# Varying a nanobody against a bacterial Fis-like protein

The nanobody studied here covers a largely helical surface of a putative Fis-like DNA-binding protein from bacteria. This surface offers methionine, leucine and aromatic side chains for packing, interspersed with acidic residues and lysines.

Target sequence: MESMQTMDIKTSPEQVDHVQKQPLHESVQDAMERYFSQLGDTPATDLYDMVLAEVEVPMLKTVLREARYNQSKAAIMLGLSRGTLRKKLKMYGLDLWLKGQRD

Starting nanobody: EVQLVESGGGVVQPGGSLRLSCAASGFAISNTVMYWYRQAAGIERELIASIAHDGETNYADSVKGRFTISRDNSENTMYLQMNSLRAEDTGLYYCVKLGSVTADDEDENLVWGQGTLVTVSS

Residues are numbered sequentially along each chain, not by an antibody scheme. At the start, the binder's CDR1 loop meets target Met50, Met91 and Tyr92, while CDR2 reaches target Glu54, Lys61, Leu96 and Trp97. CDR3 lies against target Asp46, Asp49, Leu52, Lys87, Met91 and Tyr92.

All structures and effects described here come from computational prediction rather than measurement. Each mutant is compared with the parent sequence, meaning the best design up to that point.

## 1. Position 53 to threonine

With threonine in place of His53, in CDR2, the nanobody is a better predicted binder. The histidine packs against target Glu54 and hydrogen bonds to it, whereas threonine only grazes it. A backbone hydrogen bond from binder Asp104 to target Lys87 also disappears, so the contacts do not explain the gain. Thr53 joins the parent sequence.

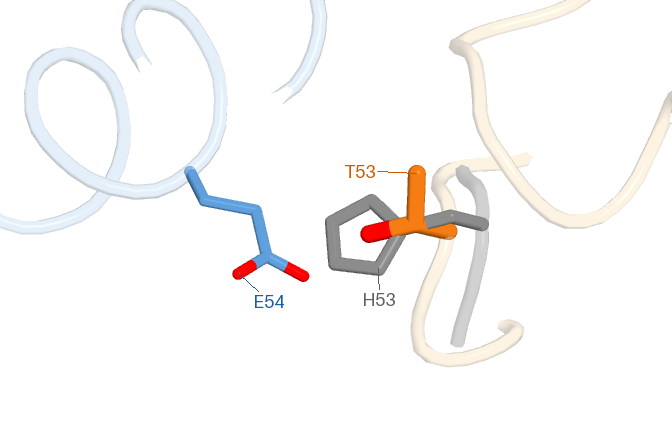
Threonine (orange, the new side chain) in place of His53 (gray, the old one), with target Glu54 (blue). Dashes in these pictures mark polar contacts in a single prediction; some don't hold up in repeat predictions, and the text doesn't count them.

## 2. Position 101 to serine

Serine in place of Val101, in CDR3, gives a far poorer predicted binder. Valine nestles among target Asp49, Leu52, Met91 and Tyr92, and its backbone hydrogen bonds to Asp49. The mutant cannot be placed reliably on the target, perhaps because a small polar side chain is ill suited to this mostly nonpolar niche.

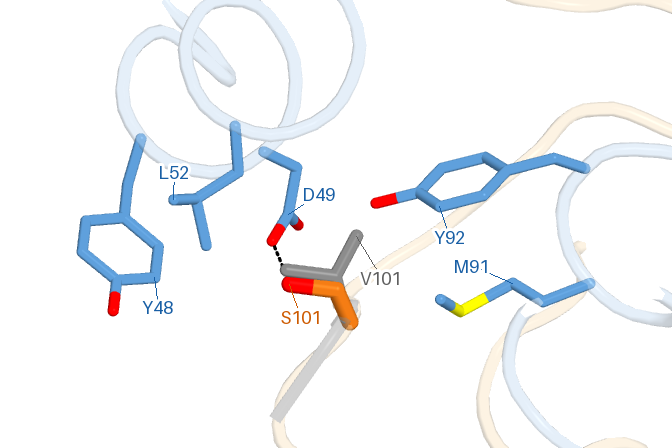
Serine in place of Val101, with target Tyr48, Asp49, Leu52, Met91 and Tyr92.

## 3. Position 97 to tyrosine

The mutant with tyrosine in place of Lys97, in CDR3, is expected to be a much weaker binder. Lysine forms a salt bridge with target Asp46, and with tyrosine no dependable bound arrangement emerges. The missing positive charge is a plausible cause, although the bulky ring may also disturb the base of the loop.

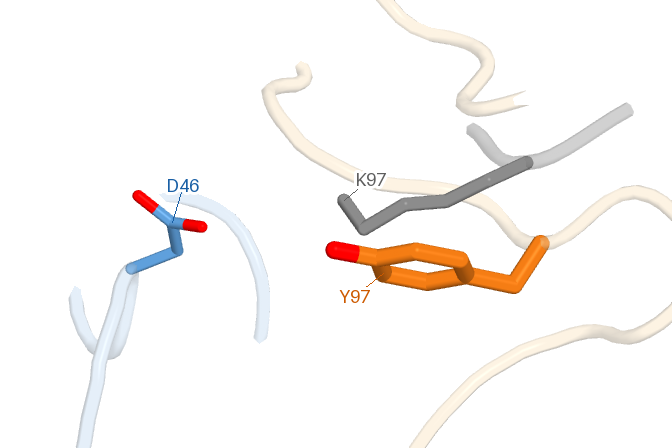
Tyrosine in place of Lys97, with target Asp46.

## 4. Position 101 to threonine

Threonine in place of Val101 makes a far poorer predicted binder. Threonine has nearly the shape of valine, with a hydroxyl replacing one methyl group, yet the complex becomes uncertain. This suggests that shape alone is insufficient beside target Leu52, Met91 and Tyr92, since burying a hydroxyl without a partner is costly.

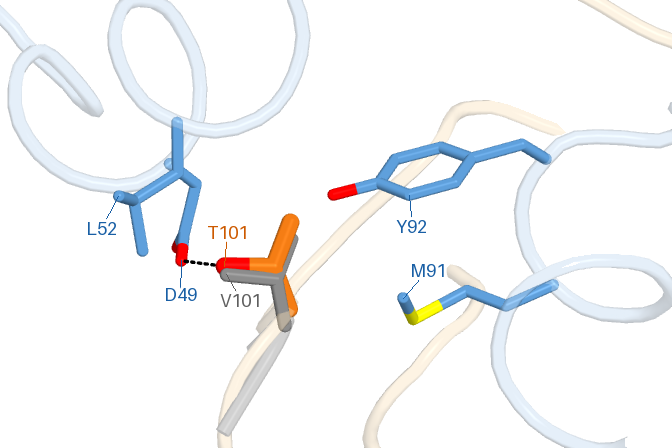
Threonine in place of Val101, with target Asp49, Leu52, Met91 and Tyr92.

## 5. Position 100 to arginine

With arginine in place of Ser100, in CDR3, the mutant is a comparable predicted binder. Serine brushes target Asp49 and Met91, and arginine keeps only a faint contact with Asp49. Nearby opposite charges do not guarantee a salt bridge, and none forms here. The parent sequence keeps serine.

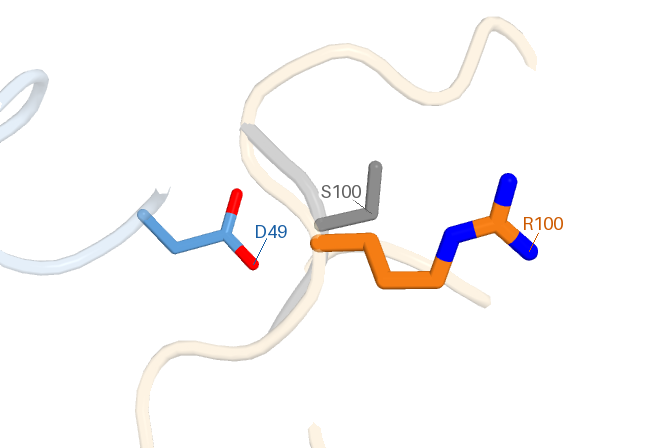
Arginine in place of Ser100, with target Asp49.

## 6. Position 58 to phenylalanine

Phenylalanine in place of Asn58, in CDR2, yields a poorer predicted binder. Both side chains rest against target Leu96 and Trp97. An aromatic ring might seem a natural match for such neighbors, but it gains no new partner, and the contacts leave the decline unexplained.

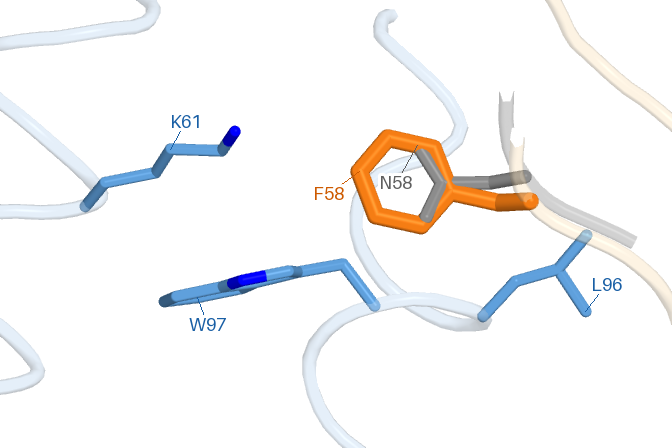
Phenylalanine in place of Asn58, with target Lys61, Leu96 and Trp97.

## 7. Position 101 to histidine

A nanobody carrying histidine in place of Val101 is expected to be a much weaker binder. Valine's fit against target Asp49, Leu52, Met91 and Tyr92 gives way to a complex too uncertain to interpret. The imidazole ring is probably too large, too polar or both.

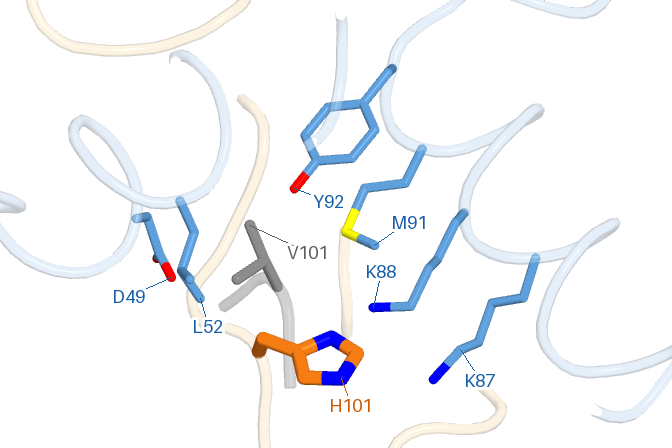
Histidine in place of Val101, with target Asp49, Leu52, Lys87, Lys88, Met91 and Tyr92.

## 8. Position 102 to glycine

Glycine in place of Thr102, in CDR3, produces a far poorer predicted binder. Threonine only skims target Tyr48 and Leu52, yet the mutant has no reliable position on the target. Glycine allows the backbone much more freedom, which may unsettle the loop that presents binder Val101.

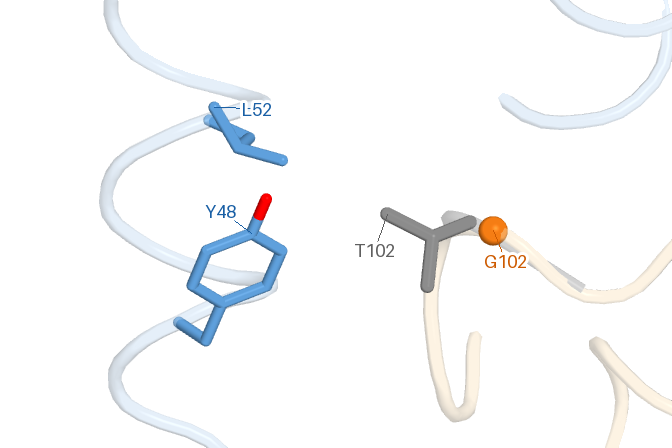
Glycine in place of Thr102, with target Tyr48 and Leu52.

## 9. Position 33 to isoleucine

With isoleucine in place of Val33, in CDR1, the mutant is expected to be a much stronger binder. Valine scarcely reaches target Tyr92, while isoleucine, one carbon longer, packs against it and probably fills a small gap. The backbone hydrogen bond from binder Asp104 to target Lys87 also returns. Ile33 is carried forward alongside Thr53.

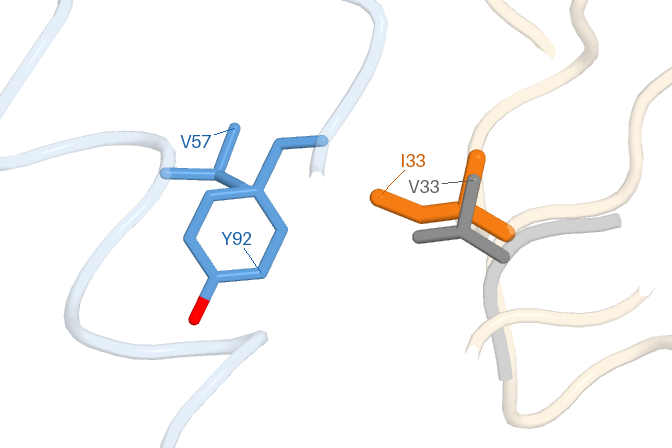
Isoleucine in place of Val33, with target Val57 and Tyr92.

## 10. Position 102 to tyrosine

Tyrosine in place of Thr102 gives a poorer predicted binder. In the current parent sequence, threonine lightly touches target Tyr48, Asp49 and Leu52, whereas tyrosine settles against Tyr48 alone. That closer packing may not make up for losing a compact, beta-branched residue that helps shape the loop.

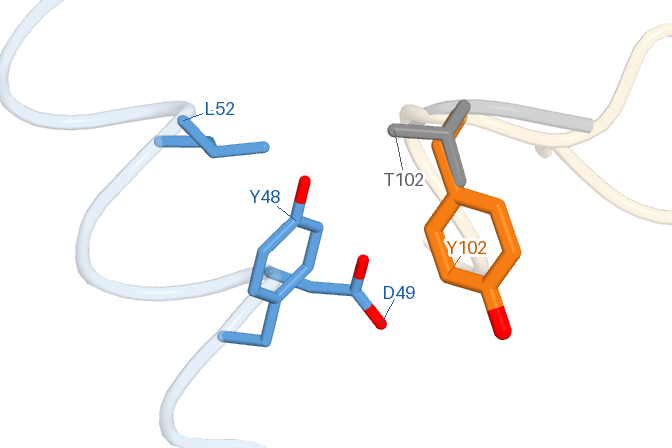
Tyrosine in place of Thr102, with target Tyr48, Asp49 and Leu52.

## 11. Position 33 to glutamate

The mutant with glutamate in place of Ile33 is a far poorer predicted binder. Glutamate still lies against target Tyr92, but binder Asp104 loses its backbone hydrogen bond to target Lys87. Reaching the tyrosine appears to be insufficient, likely because a carboxylate pays heavily for shedding water where a hydrocarbon does not.

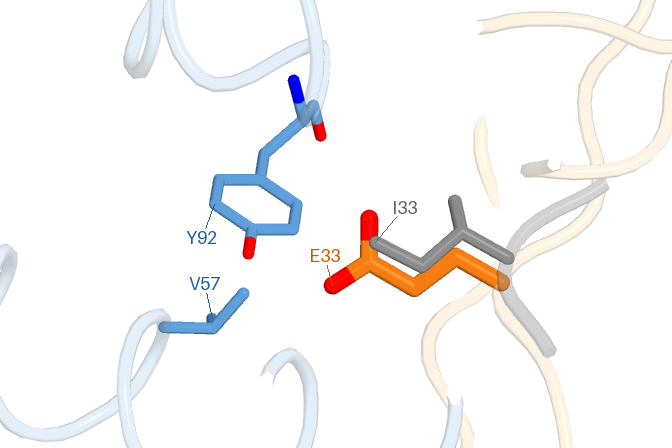
Glutamate in place of Ile33, with target Val57 and Tyr92.

## 12. Position 101 to glycine

With glycine in place of Val101, the nanobody is expected to be a much weaker binder. No trustworthy complex is predicted. Glycine could in principle keep the backbone hydrogen bond to target Asp49, but it has no side chain to offer target Leu52, Met91 and Tyr92, which points to the importance of nonpolar packing.

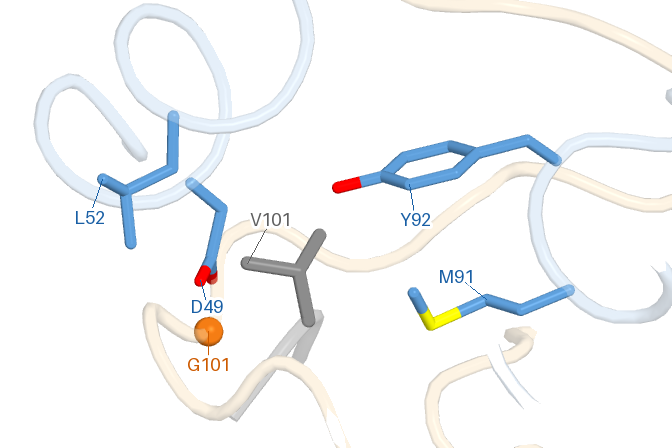
Glycine in place of Val101, laid onto the pose of the parent sequence, with target Asp49, Leu52, Met91 and Tyr92.

## 13. Position 101 to serine, with Ile33

Serine in place of Val101, now in a parent sequence containing Ile33, again makes a far poorer predicted binder. The mutant's placement remains uncertain. Binder Ile33 and Val101 both contact target Tyr92, but better packing from CDR1 apparently cannot compensate for losing the valine.

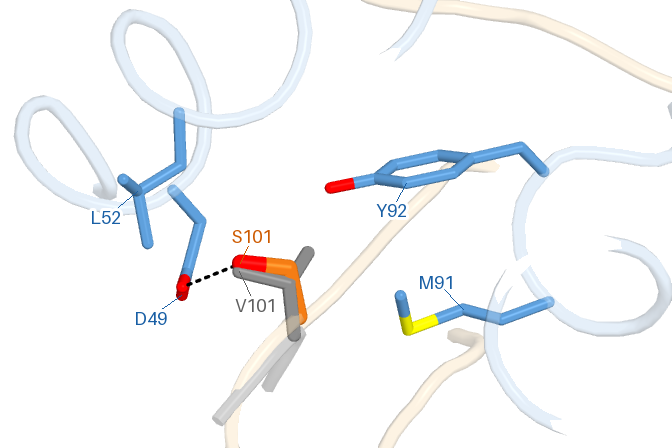
Serine in place of Val101, with target Asp49, Leu52, Met91 and Tyr92.

## 14. Position 102 to glycine, with Ile33

Glycine in place of Thr102, this time alongside Ile33, yields a far poorer predicted binder. Threonine's light contacts with target Tyr48, Asp49 and Leu52 vanish, and glycine makes no lasting contact of its own. So large an effect from such marginal contacts again suggests a role in loop conformation.

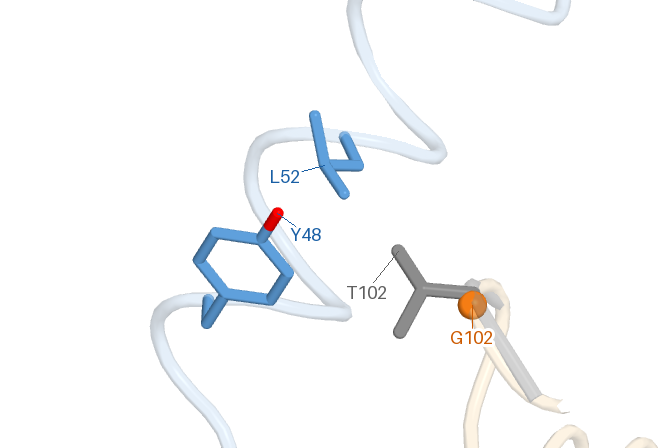
Glycine in place of Thr102, with target Tyr48 and Leu52.

## 15. Position 52 to tyrosine

The mutant with tyrosine in place of Ala52, in CDR2, is expected to be a stronger binder. Alanine has no consistent contact with the target. Tyrosine packs against target Val57 and Leu94 and hydrogen bonds to the backbone of target Tyr92 and Gly93, while binder Leu47, in the framework, gains a contact with that glycine. The ring seems to fill unused space and bring its hydroxyl within reach of polar partners. Tyr52 enters the parent sequence.

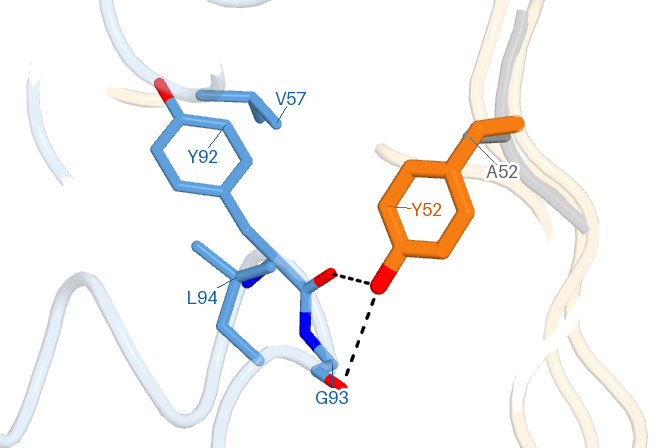
Tyrosine in place of Ala52, with target Val57, Tyr92, Gly93 and Leu94.

## 16. Position 58 to arginine

Arginine in place of Asn58 gives a poorer predicted binder. Asparagine now rests only against target Trp97. Arginine reaches target Leu96 as well, but brings its positive charge close to target Lys61. Repulsion may contribute, though the decline with neutral phenylalanine suggests that bulk is also unwelcome.

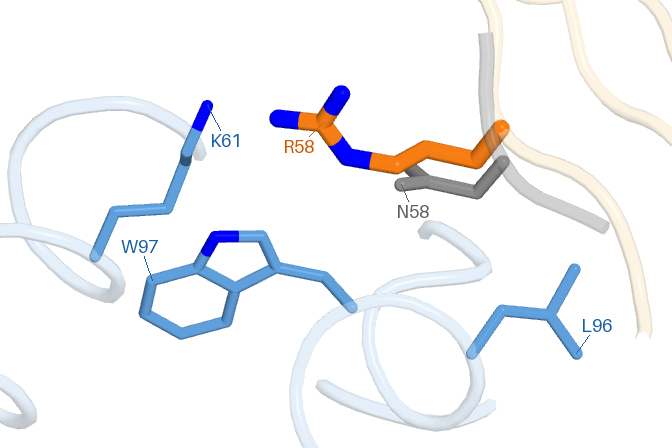
Arginine in place of Asn58, with target Lys61, Leu96 and Trp97.

## 17. Position 109 to isoleucine

With isoleucine in place of Asn109, in CDR3, the nanobody is expected to be a weaker binder. Either residue packs against target Met91, but the mutant loses a salt bridge between binder Glu106 and target Lys90. The branched side chain may shift the loop enough to separate that pair.

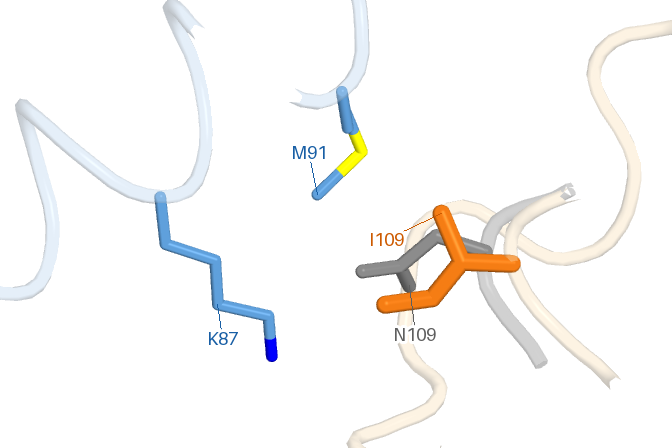
Isoleucine in place of Asn109, with target Lys87 and Met91.

## The resulting design

The best design has isoleucine in place of Val33, tyrosine in place of Ala52 and threonine in place of His53. It is a far better predicted binder than the starting nanobody, and its interface is modelled with confidence.

Final sequence: EVQLVESGGGVVQPGGSLRLSCAASGFAISNTIMYWYRQAAGIERELIASIYTDGETNYADSVKGRFTISRDNSENTMYLQMNSLRAEDTGLYYCVKLGSVTADDEDENLVWGQGTLVTVSS

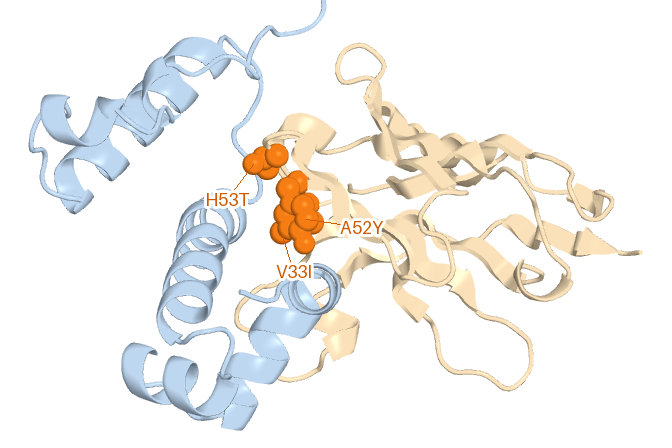
The whole final complex, with the target in pale blue, the binder in pale orange and the side chains that differ from the start as orange spheres.

## What this target wants from a binder

The predictions favor well-fitted nonpolar packing around target Met91 and Tyr92. On the binder, that means valine at position 101 and isoleucine at 33, accompanied by Tyr35 and Leu98. They also favor tyrosine at binder position 52, where it combines packing with hydrogen bonds to the target backbone.

Polar contacts complete the modelled interface. Binder Glu56, Asp104 and Glu106 form salt bridges with target Lys61, Lys87 and Lys90, respectively, although no mutant changes these acidic residues. Threonine is preferred to histidine at binder position 53 and hydrogen bonds to target Glu54 in the final complex. Lysine is preferred to tyrosine at binder position 97, even though its salt bridge is absent from that complex.

The predictions argue against polar residues or glycine at binder position 101, a negative charge at 33 and bulky side chains at 58. They also favor keeping binder Thr102 and Asn109, which may matter more for the shape of CDR3 than for their own contacts.